The target is a polymerase beta nucleotidyltransferase domain-containing protein from the Patescibacteria group.

Target sequence: MLDEKTINEIKKIIFKYVDGQKDKVFIFGSRATGDGRKFSDVDIGIKSTRELKGEILINIKDACEESNIPYNIDIVDFSNVSKEFSNLALKKIIKLN

Starting binder: PPYRFKVYDLQGRIYVAAERRLPGGKEEYYPFKVKDLEFAERLRSGDEEARRRAEEIVERRRNQ

Co-folded model of the target and the binder:
């Protein structure tokens, strides 16, 4: 279970690089469904109206690795996934904005 | 009812989604990541051993 402090730190990092007014950011995967293990990665989805540059995704990942967040953070650009996967993953998410 | 497994390659990360539809129309969805590319490929191709292994992963998580 992610605590509030960790979630807030993730949000602070992510929203330095993406637009909190225009982009949708959320947790998906096992942590969103409640089936995650204690040490499971945190899967972050970002859905923008435009495909995010890979530089942005790398910068977010690097910032998370340099932070006090005790989990591996995986960033997925949902503008660049299949519609089938998107529909499946969006069934259960935790919104960050 | 048995799970249906779908395998997704998301920018170099392999996600497996276990899905099933219960009586009454309720749907269950259990995503998990795999690092073992051979396991993912066997699961994608319908290998029965890989399928049993994936079912064990889902059942372990449901019991936690």
């Amino acid at each position: 279970m992610l605590d509030e402090k960790t979630i807030n730190e993730i949000k602070k990092i992510i929203f330095k690089y993406v637009d909190g007014q225009k982009d949708k950011v959320f947790i998906f995967g096992s942590r969103a469904t409640g089936d995650g293990r204690k040490f499971s990665d945190v899967d972050i989805g970002i859905k923008s109206t435009r495909e995010l540059k890979g530089e942005i995704l790398i910068n977010i990942k690097d910032a998370c690795e340099e932070s006090n967040i005790p989990y591996n953070i995986d960033i997925v650009d949902f503008s660049n996934v299949s519609k089938e996967f998107s529909n499946l993953a969006l069934k259960k998410i935790i919104k960050l904005n | 009812p048995p799970y249906r497994f779908k395998v997704y390659d998301l920018q170099g990360r392999i996600y497996v989604a276990a899905e099933r539809r219960l009586p009454g129309g309720k749907e269950e969805y259990y995503p998990f990541k795999v690092k073992d590319l051979e396991f993912a490929e066997r699961l994608r191709s319908g290998d029965e051993e890989a399928r049993r292994r994936a079912e064990e992963i889902v059942e372990r998580r449901r019991n936690q």

Every structure and effect on binding here is a computed estimate, and none has been measured.

The first mutant is Y8F, in the binder's first strand. The starting design can't be placed reliably on the target, so Y8 has no contacts to report. Were the binder to take on Y8F, the predicted result would be better binding. F8 settles against target E84, F85 and L88. Only a hydroxyl has gone, which suggests that this largely greasy patch resists burying a polar group. This mutant becomes the baseline.

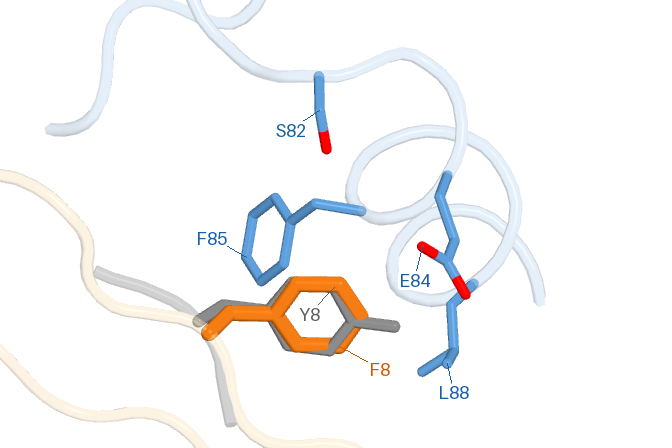
Y8F beside target S82, E84, F85 and L88, with the old side chain in gray, the new one in orange and target residues in blue. Only one of the repeated predictions is pictured each time, with dashes for its possible hydrogen bonds; the text follows the consensus of the predictions, so the two can differ.

Y15F is in the second strand, where the tyrosine touches target F28, D43 and F85 and hydrogen-bonds to D43. For this variant, the modelled interface binds about as well. F15 loses D43 but keeps both phenylalanines, so the ring probably matters more than the hydroxyl. The baseline keeps Y15.

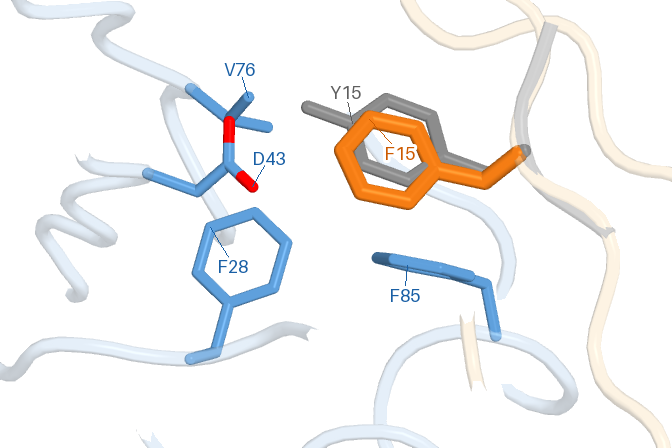
Y15F with target F28, D43, V76 and F85.

F8L and Y29M come together. F8 covers target E84, F85 and L88, while Y29, in the third strand, leans on T33 and L88. This binder is predicted to bind far more weakly than the baseline, and no dependable binding mode emerges. Removing both rings around L88 may cost too much packing, but neither substitution can be blamed individually. Both are dropped.

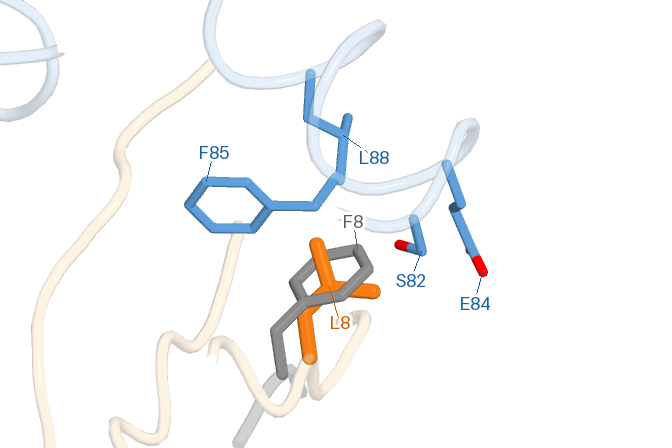
F8L with target S82, E84, F85 and L88.

F8Y with Y15W changes the ring on target E84, F85 and L88 and the ring on F28, D43 and F85. As a result, predicted affinity falls sharply. The binder's placement becomes uncertain, and the pair is discarded. Tryptophan might crowd its site, but F8Y alone recreates the starting design, which already had that problem.

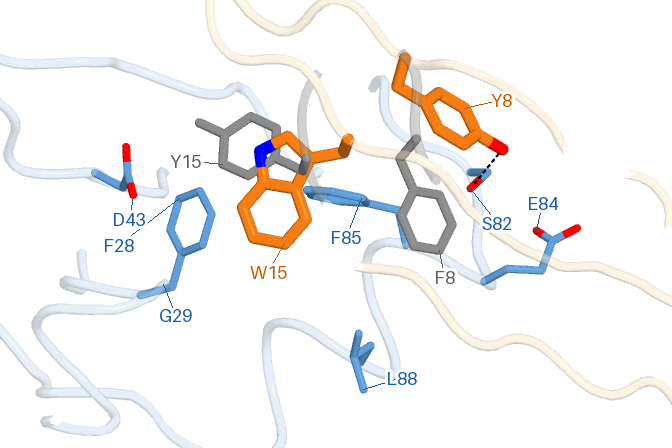
Y15W and F8Y with target F28, G29, D43, S82, E84, F85 and L88.

Another mutant pairs F8Y with A17V. A17 is in the second strand and, like F8, touches target L88. This binder comes out as a much weaker predicted hit than the baseline. It finds no settled position and is set aside. The restored hydroxyl could explain that, so all we learn about valine is that it doesn't rescue Y8.

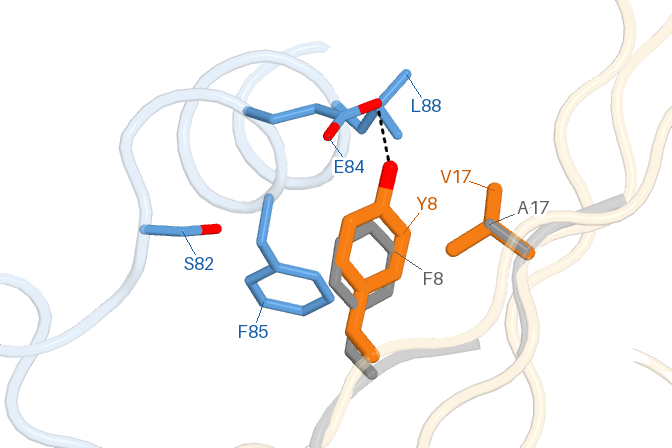
F8Y and A17V with target S82, E84, F85 and L88.

K6V replaces a first-strand lysine that forms a salt bridge with target E84. With this substitution, binding would be expected to stay about the same. V6 touches target L88 instead, while binder A17 loses its contact there. Perhaps the new packing offsets the losses, or the salt bridge is worth little. K6 stays.

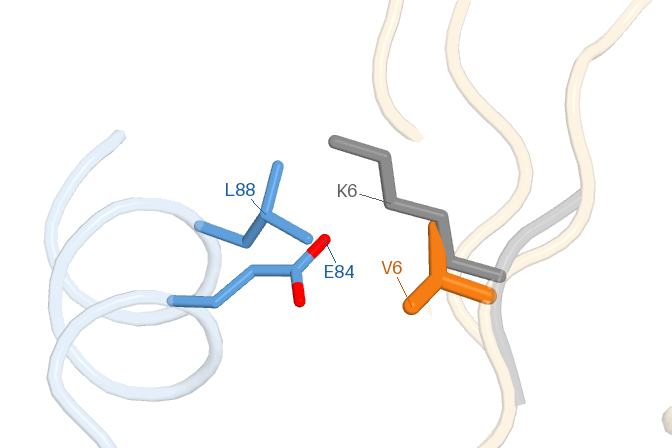
K6V with target E84 and L88.

Y30W enlarges a third-strand ring that rests against target D35. For this variant, the interface is predicted to bind much as before. W30 makes no consistent contact with the target, so touching D35 appears dispensable. The baseline is unchanged.

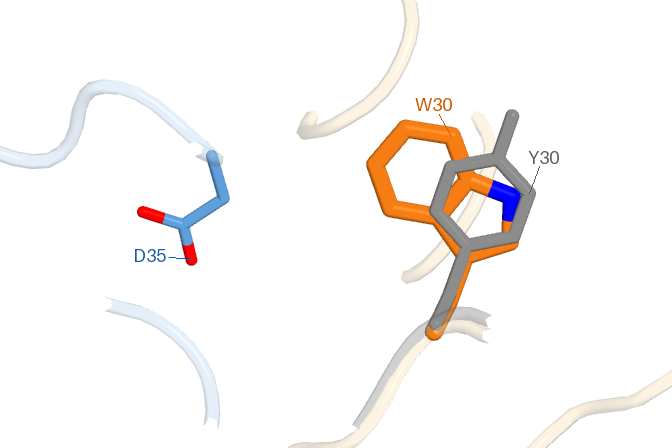
Y30W with target D35.

Y30H puts a smaller, more polar ring in place of that same tyrosine on target D35. The computed binding is far weaker than the baseline's. There is no trustworthy complex to inspect, and the mutant is rejected. Losing D35 is an unlikely explanation, since tryptophan gets by without it. A larger, more hydrophobic ring may help support the binder's own fold.

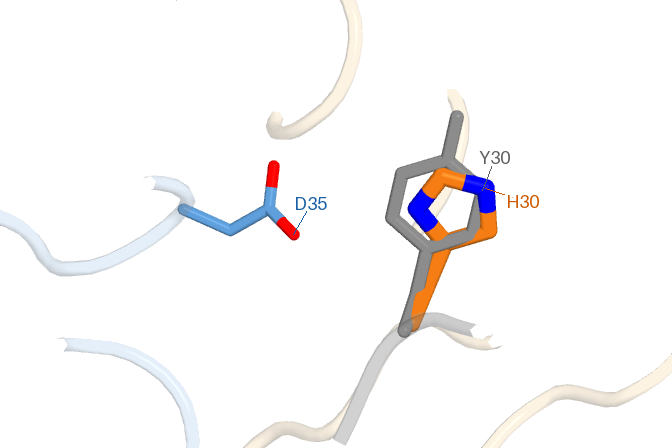
Y30H overlaid on the baseline's pose, with target D35.

Y30F takes just the hydroxyl off the ring next to target D35. Predicted affinity holds. F30 still touches D35, which fits the idea that this position needs a hydrophobic aromatic with or without a hydroxyl. Y30 is retained.

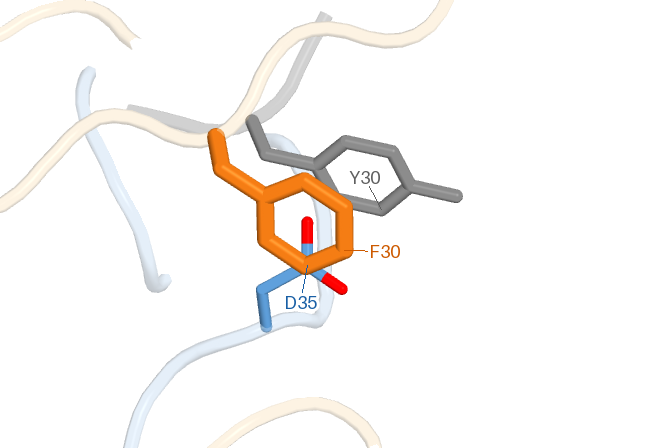
Y30F with target D35.

K6L again removes the lysine paired with target E84. The modelled binder is a comparable hit to the baseline. L6 only grazes target E84 and L88, binder A17 leaves L88, and binder R13 comes near the like-charged target K61. With both valine and leucine tolerated, the salt bridge looks optional. The baseline keeps its lysine.

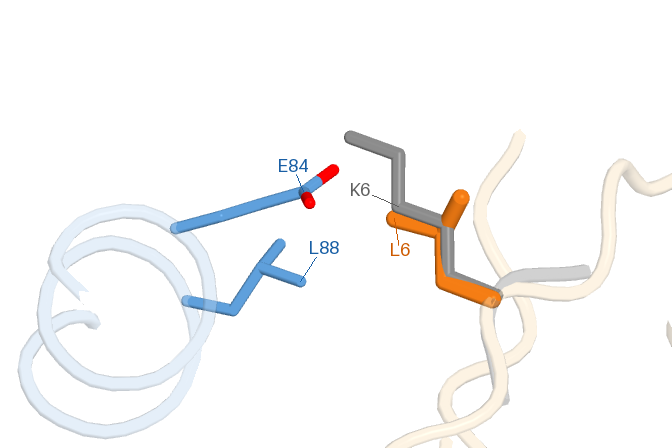
K6L with target E84 and L88.

L10V shortens a first-strand side chain that sits on target F85. Were the binder to adopt it, the expected result would be stronger binding. V10 contacts both V76 and F85. Next door, binder Q11 now lies against target D77 and hydrogen-bonds to the backbone of D77 and N80. Valine suits strands, and its smaller size may let the adjoining loop approach the target. L10V joins the baseline.

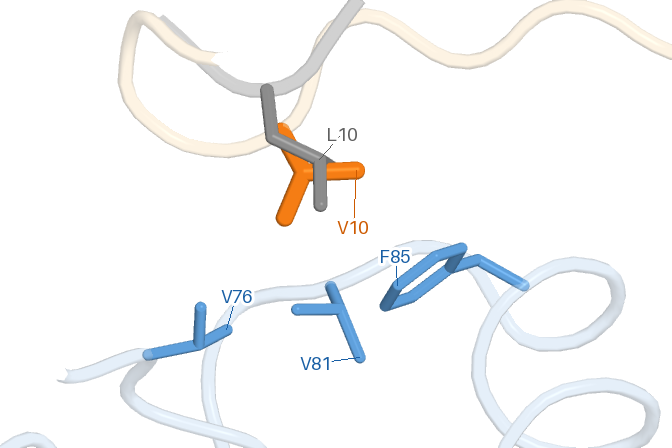
L10V with target V76, V81 and F85.

E27Q neutralizes a third-strand glutamate that forms a salt bridge with target K91. For this variant, the interface is predicted to bind far worse, with no reliable docking. Glutamine is nearly the same shape, so the missing charge is the likely cause. Unlike the salt bridge at binder position 6, this one seems important, and E27 stays.

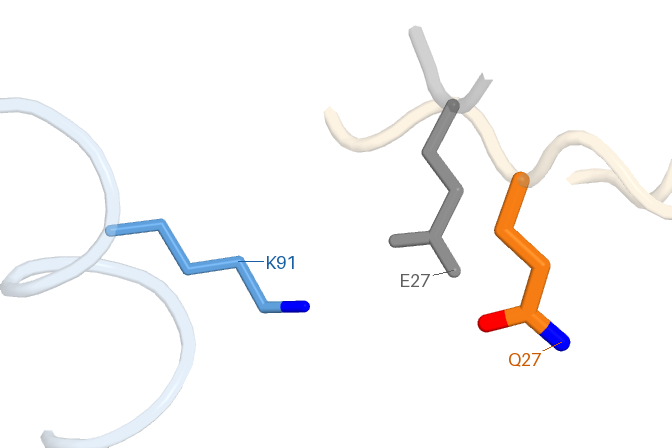
E27Q with target K91.

Y15F is now tried with V10 present, the tyrosine still touching target F28 and F85 and hydrogen-bonding to D43. This binder is computed to bind about as strongly as the baseline. F15 remains in contact with F28, D43 and F85 without the hydrogen bond, again suggesting that the ring does the work. It isn't adopted.

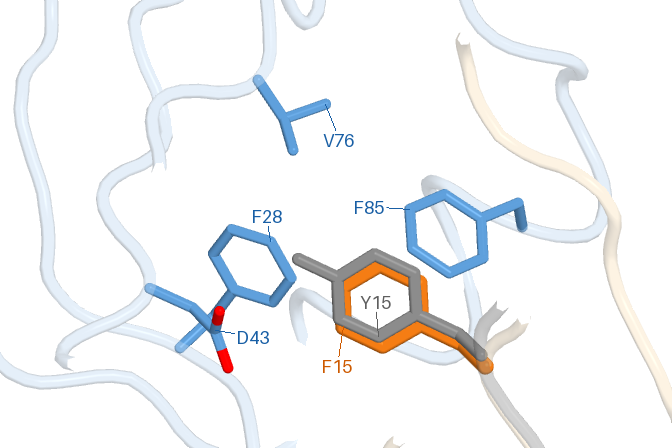
Y15F with target F28, D43, V76 and F85.

Y29V and P31I both alter the third strand, where Y29 touches target T33 and L88, and P31 touches G29 and T33. As a result of the pair, predicted affinity increases. V29 only brushes T33, L88 and K91, but I31 nestles against G29, L88 and A89, and its backbone hydrogen-bonds to T33 and to the backbone of S30. Binder K6 also gains packing with target E84, while the salt bridge from binder E19 to target K91 and the contact from binder Y30 to target D35 disappear.

Replacing proline frees a backbone NH, and a smaller residue at 29 may leave room for isoleucine to reach L88. Neither substitution is tested alone, so they share the credit, and both enter the baseline.

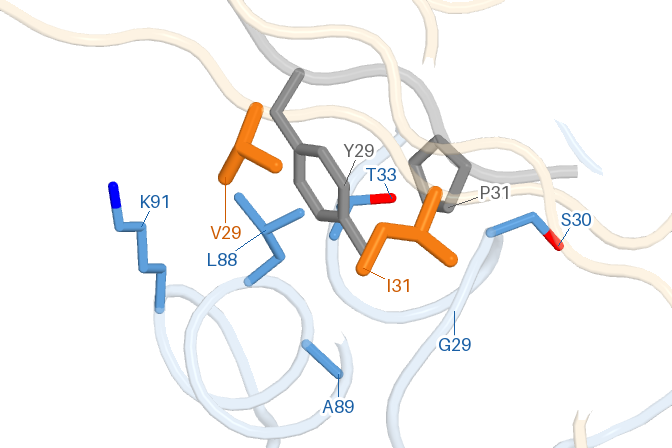
P31I and Y29V with target G29, S30, T33, L88, A89 and K91.

F8L is next combined with R13Y. F8 lies on target E84, F85 and L88. R13, in the second strand, touches target D74 and V76, forms a salt bridge with D74 and hydrogen-bonds to the I75 backbone. This binder is a weaker predicted hit than the baseline. L8 no longer reaches L88, and Y13 keeps the packing but neither polar interaction. Binder E19 picks up target L88, while binder K6 loses its packing on E84. Either substitution could account for the decline, and neither is kept.

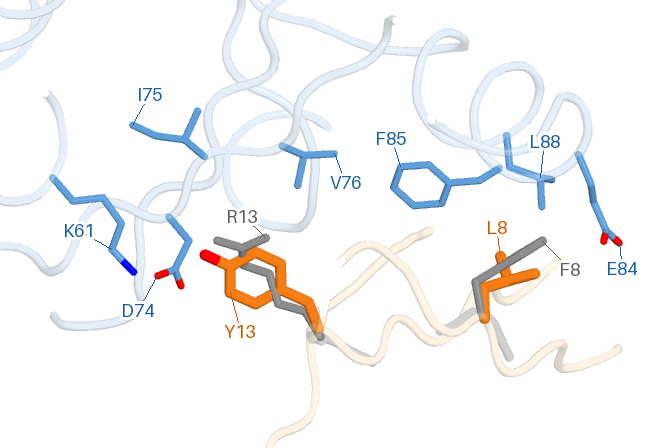
R13Y and F8L with target K61, D74, I75, V76, E84, F85 and L88.

V29Y with I31H replaces the valine that skims target T33, L88 and K91 and the isoleucine against G29, L88 and A89. Were the binder to take on both, the prediction would be a large loss of binding. No convincing complex forms, so the baseline stands. Y29 was tolerated alongside proline, which points to histidine, at least in combination with that tyrosine. Its polar ring probably fits this hydrophobic spot poorly, even with a backbone NH available.

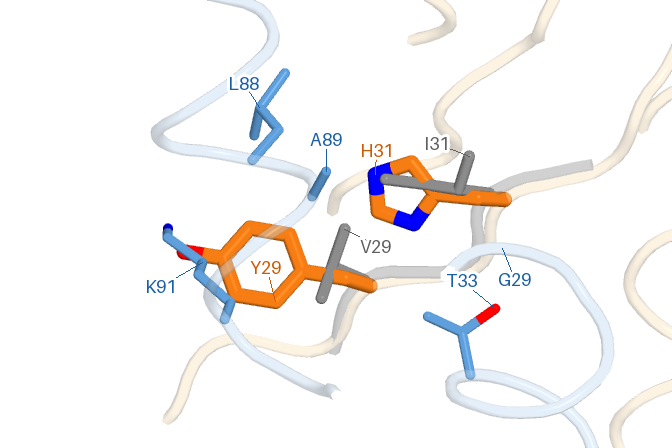
I31H and V29Y overlaid on the baseline's pose, with target G29, T33, L88, A89 and K91.

R61L is in the binder's second helix, where the arginine hydrogen-bonds to target S30. For this variant, the modelled interface binds better. L61 gives up the hydrogen bond and rests against S30 and G34. Glycine leaves its backbone exposed, and leucine may cover that surface at less cost than a flexible, charged arginine. R61L is carried forward.

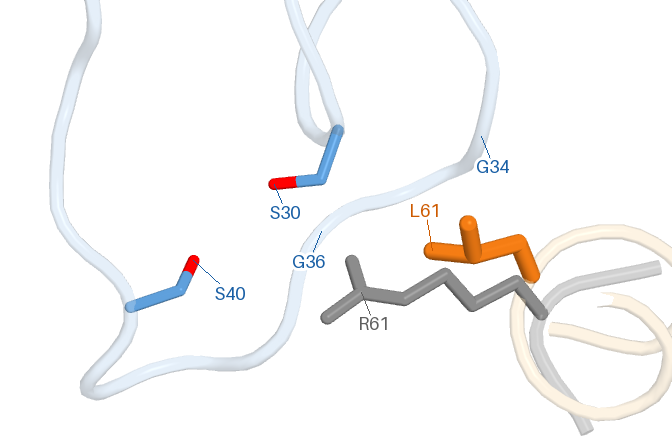
R61L with target S30, G34, G36 and S40.

Y15F is tried on this baseline too, where Y15 still lies on target F28 and F85 and hydrogen-bonds to D43. The mutant is predicted to bind about equally well. F15 keeps the packing without the hydrogen bond, while binder Q11 loses its packing on target D77 and binder I31 its hydrogen bond to T33. These losses apparently matter little, and Y15 remains.

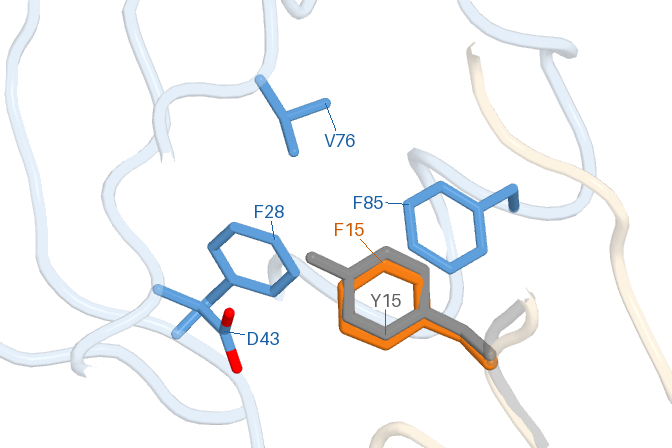
Y15F with target F28, D43, V76 and F85.

The best design overall carries Y8F, L10V, Y29V, P31I and R61L. It has a confidently modelled interface and is predicted to bind far better than the starting binder.

Final binder: PPYRFKVFDVQGRIYVAAERRLPGGKEEVYIFKVKDLEFAERLRSGDEEARRRAEEIVERLRNQ

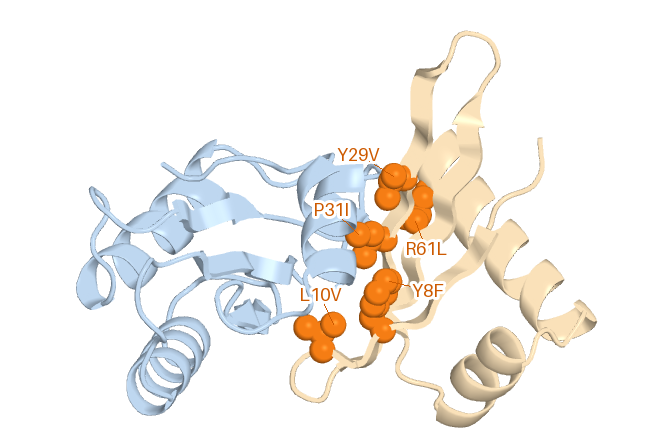
The final complex, with the target in pale blue, the binder in pale orange and side chains that differ from the start as orange spheres.

For this target, the predictions favor hydrophobic coverage of F28, F85, L88 and A89. On the binder, that means phenylalanine at 8, a compact valine at 10, tyrosine or phenylalanine at 15, and isoleucine at 31 paired with valine at 29. Leucine is preferred to arginine at 61, against target S30 and G34.

Around that core, the modelled interface favors an acid at binder position 27 facing target K91. It also uses binder R13 against target D74, binder K33 against the acidic D41, D43 and D74, and binder Q11 against the backbone of D77 and N80, although none of these is tested in isolation. Position 6 is forgiving, and position 30 accepts tyrosine, phenylalanine or tryptophan.

The predictions argue against a hydroxyl at binder position 8, a neutral amide at 27, and histidine at 30 or, alongside Y29, at 31. Leucine at 8 also deserves caution, though it is only ever tried with a second substitution.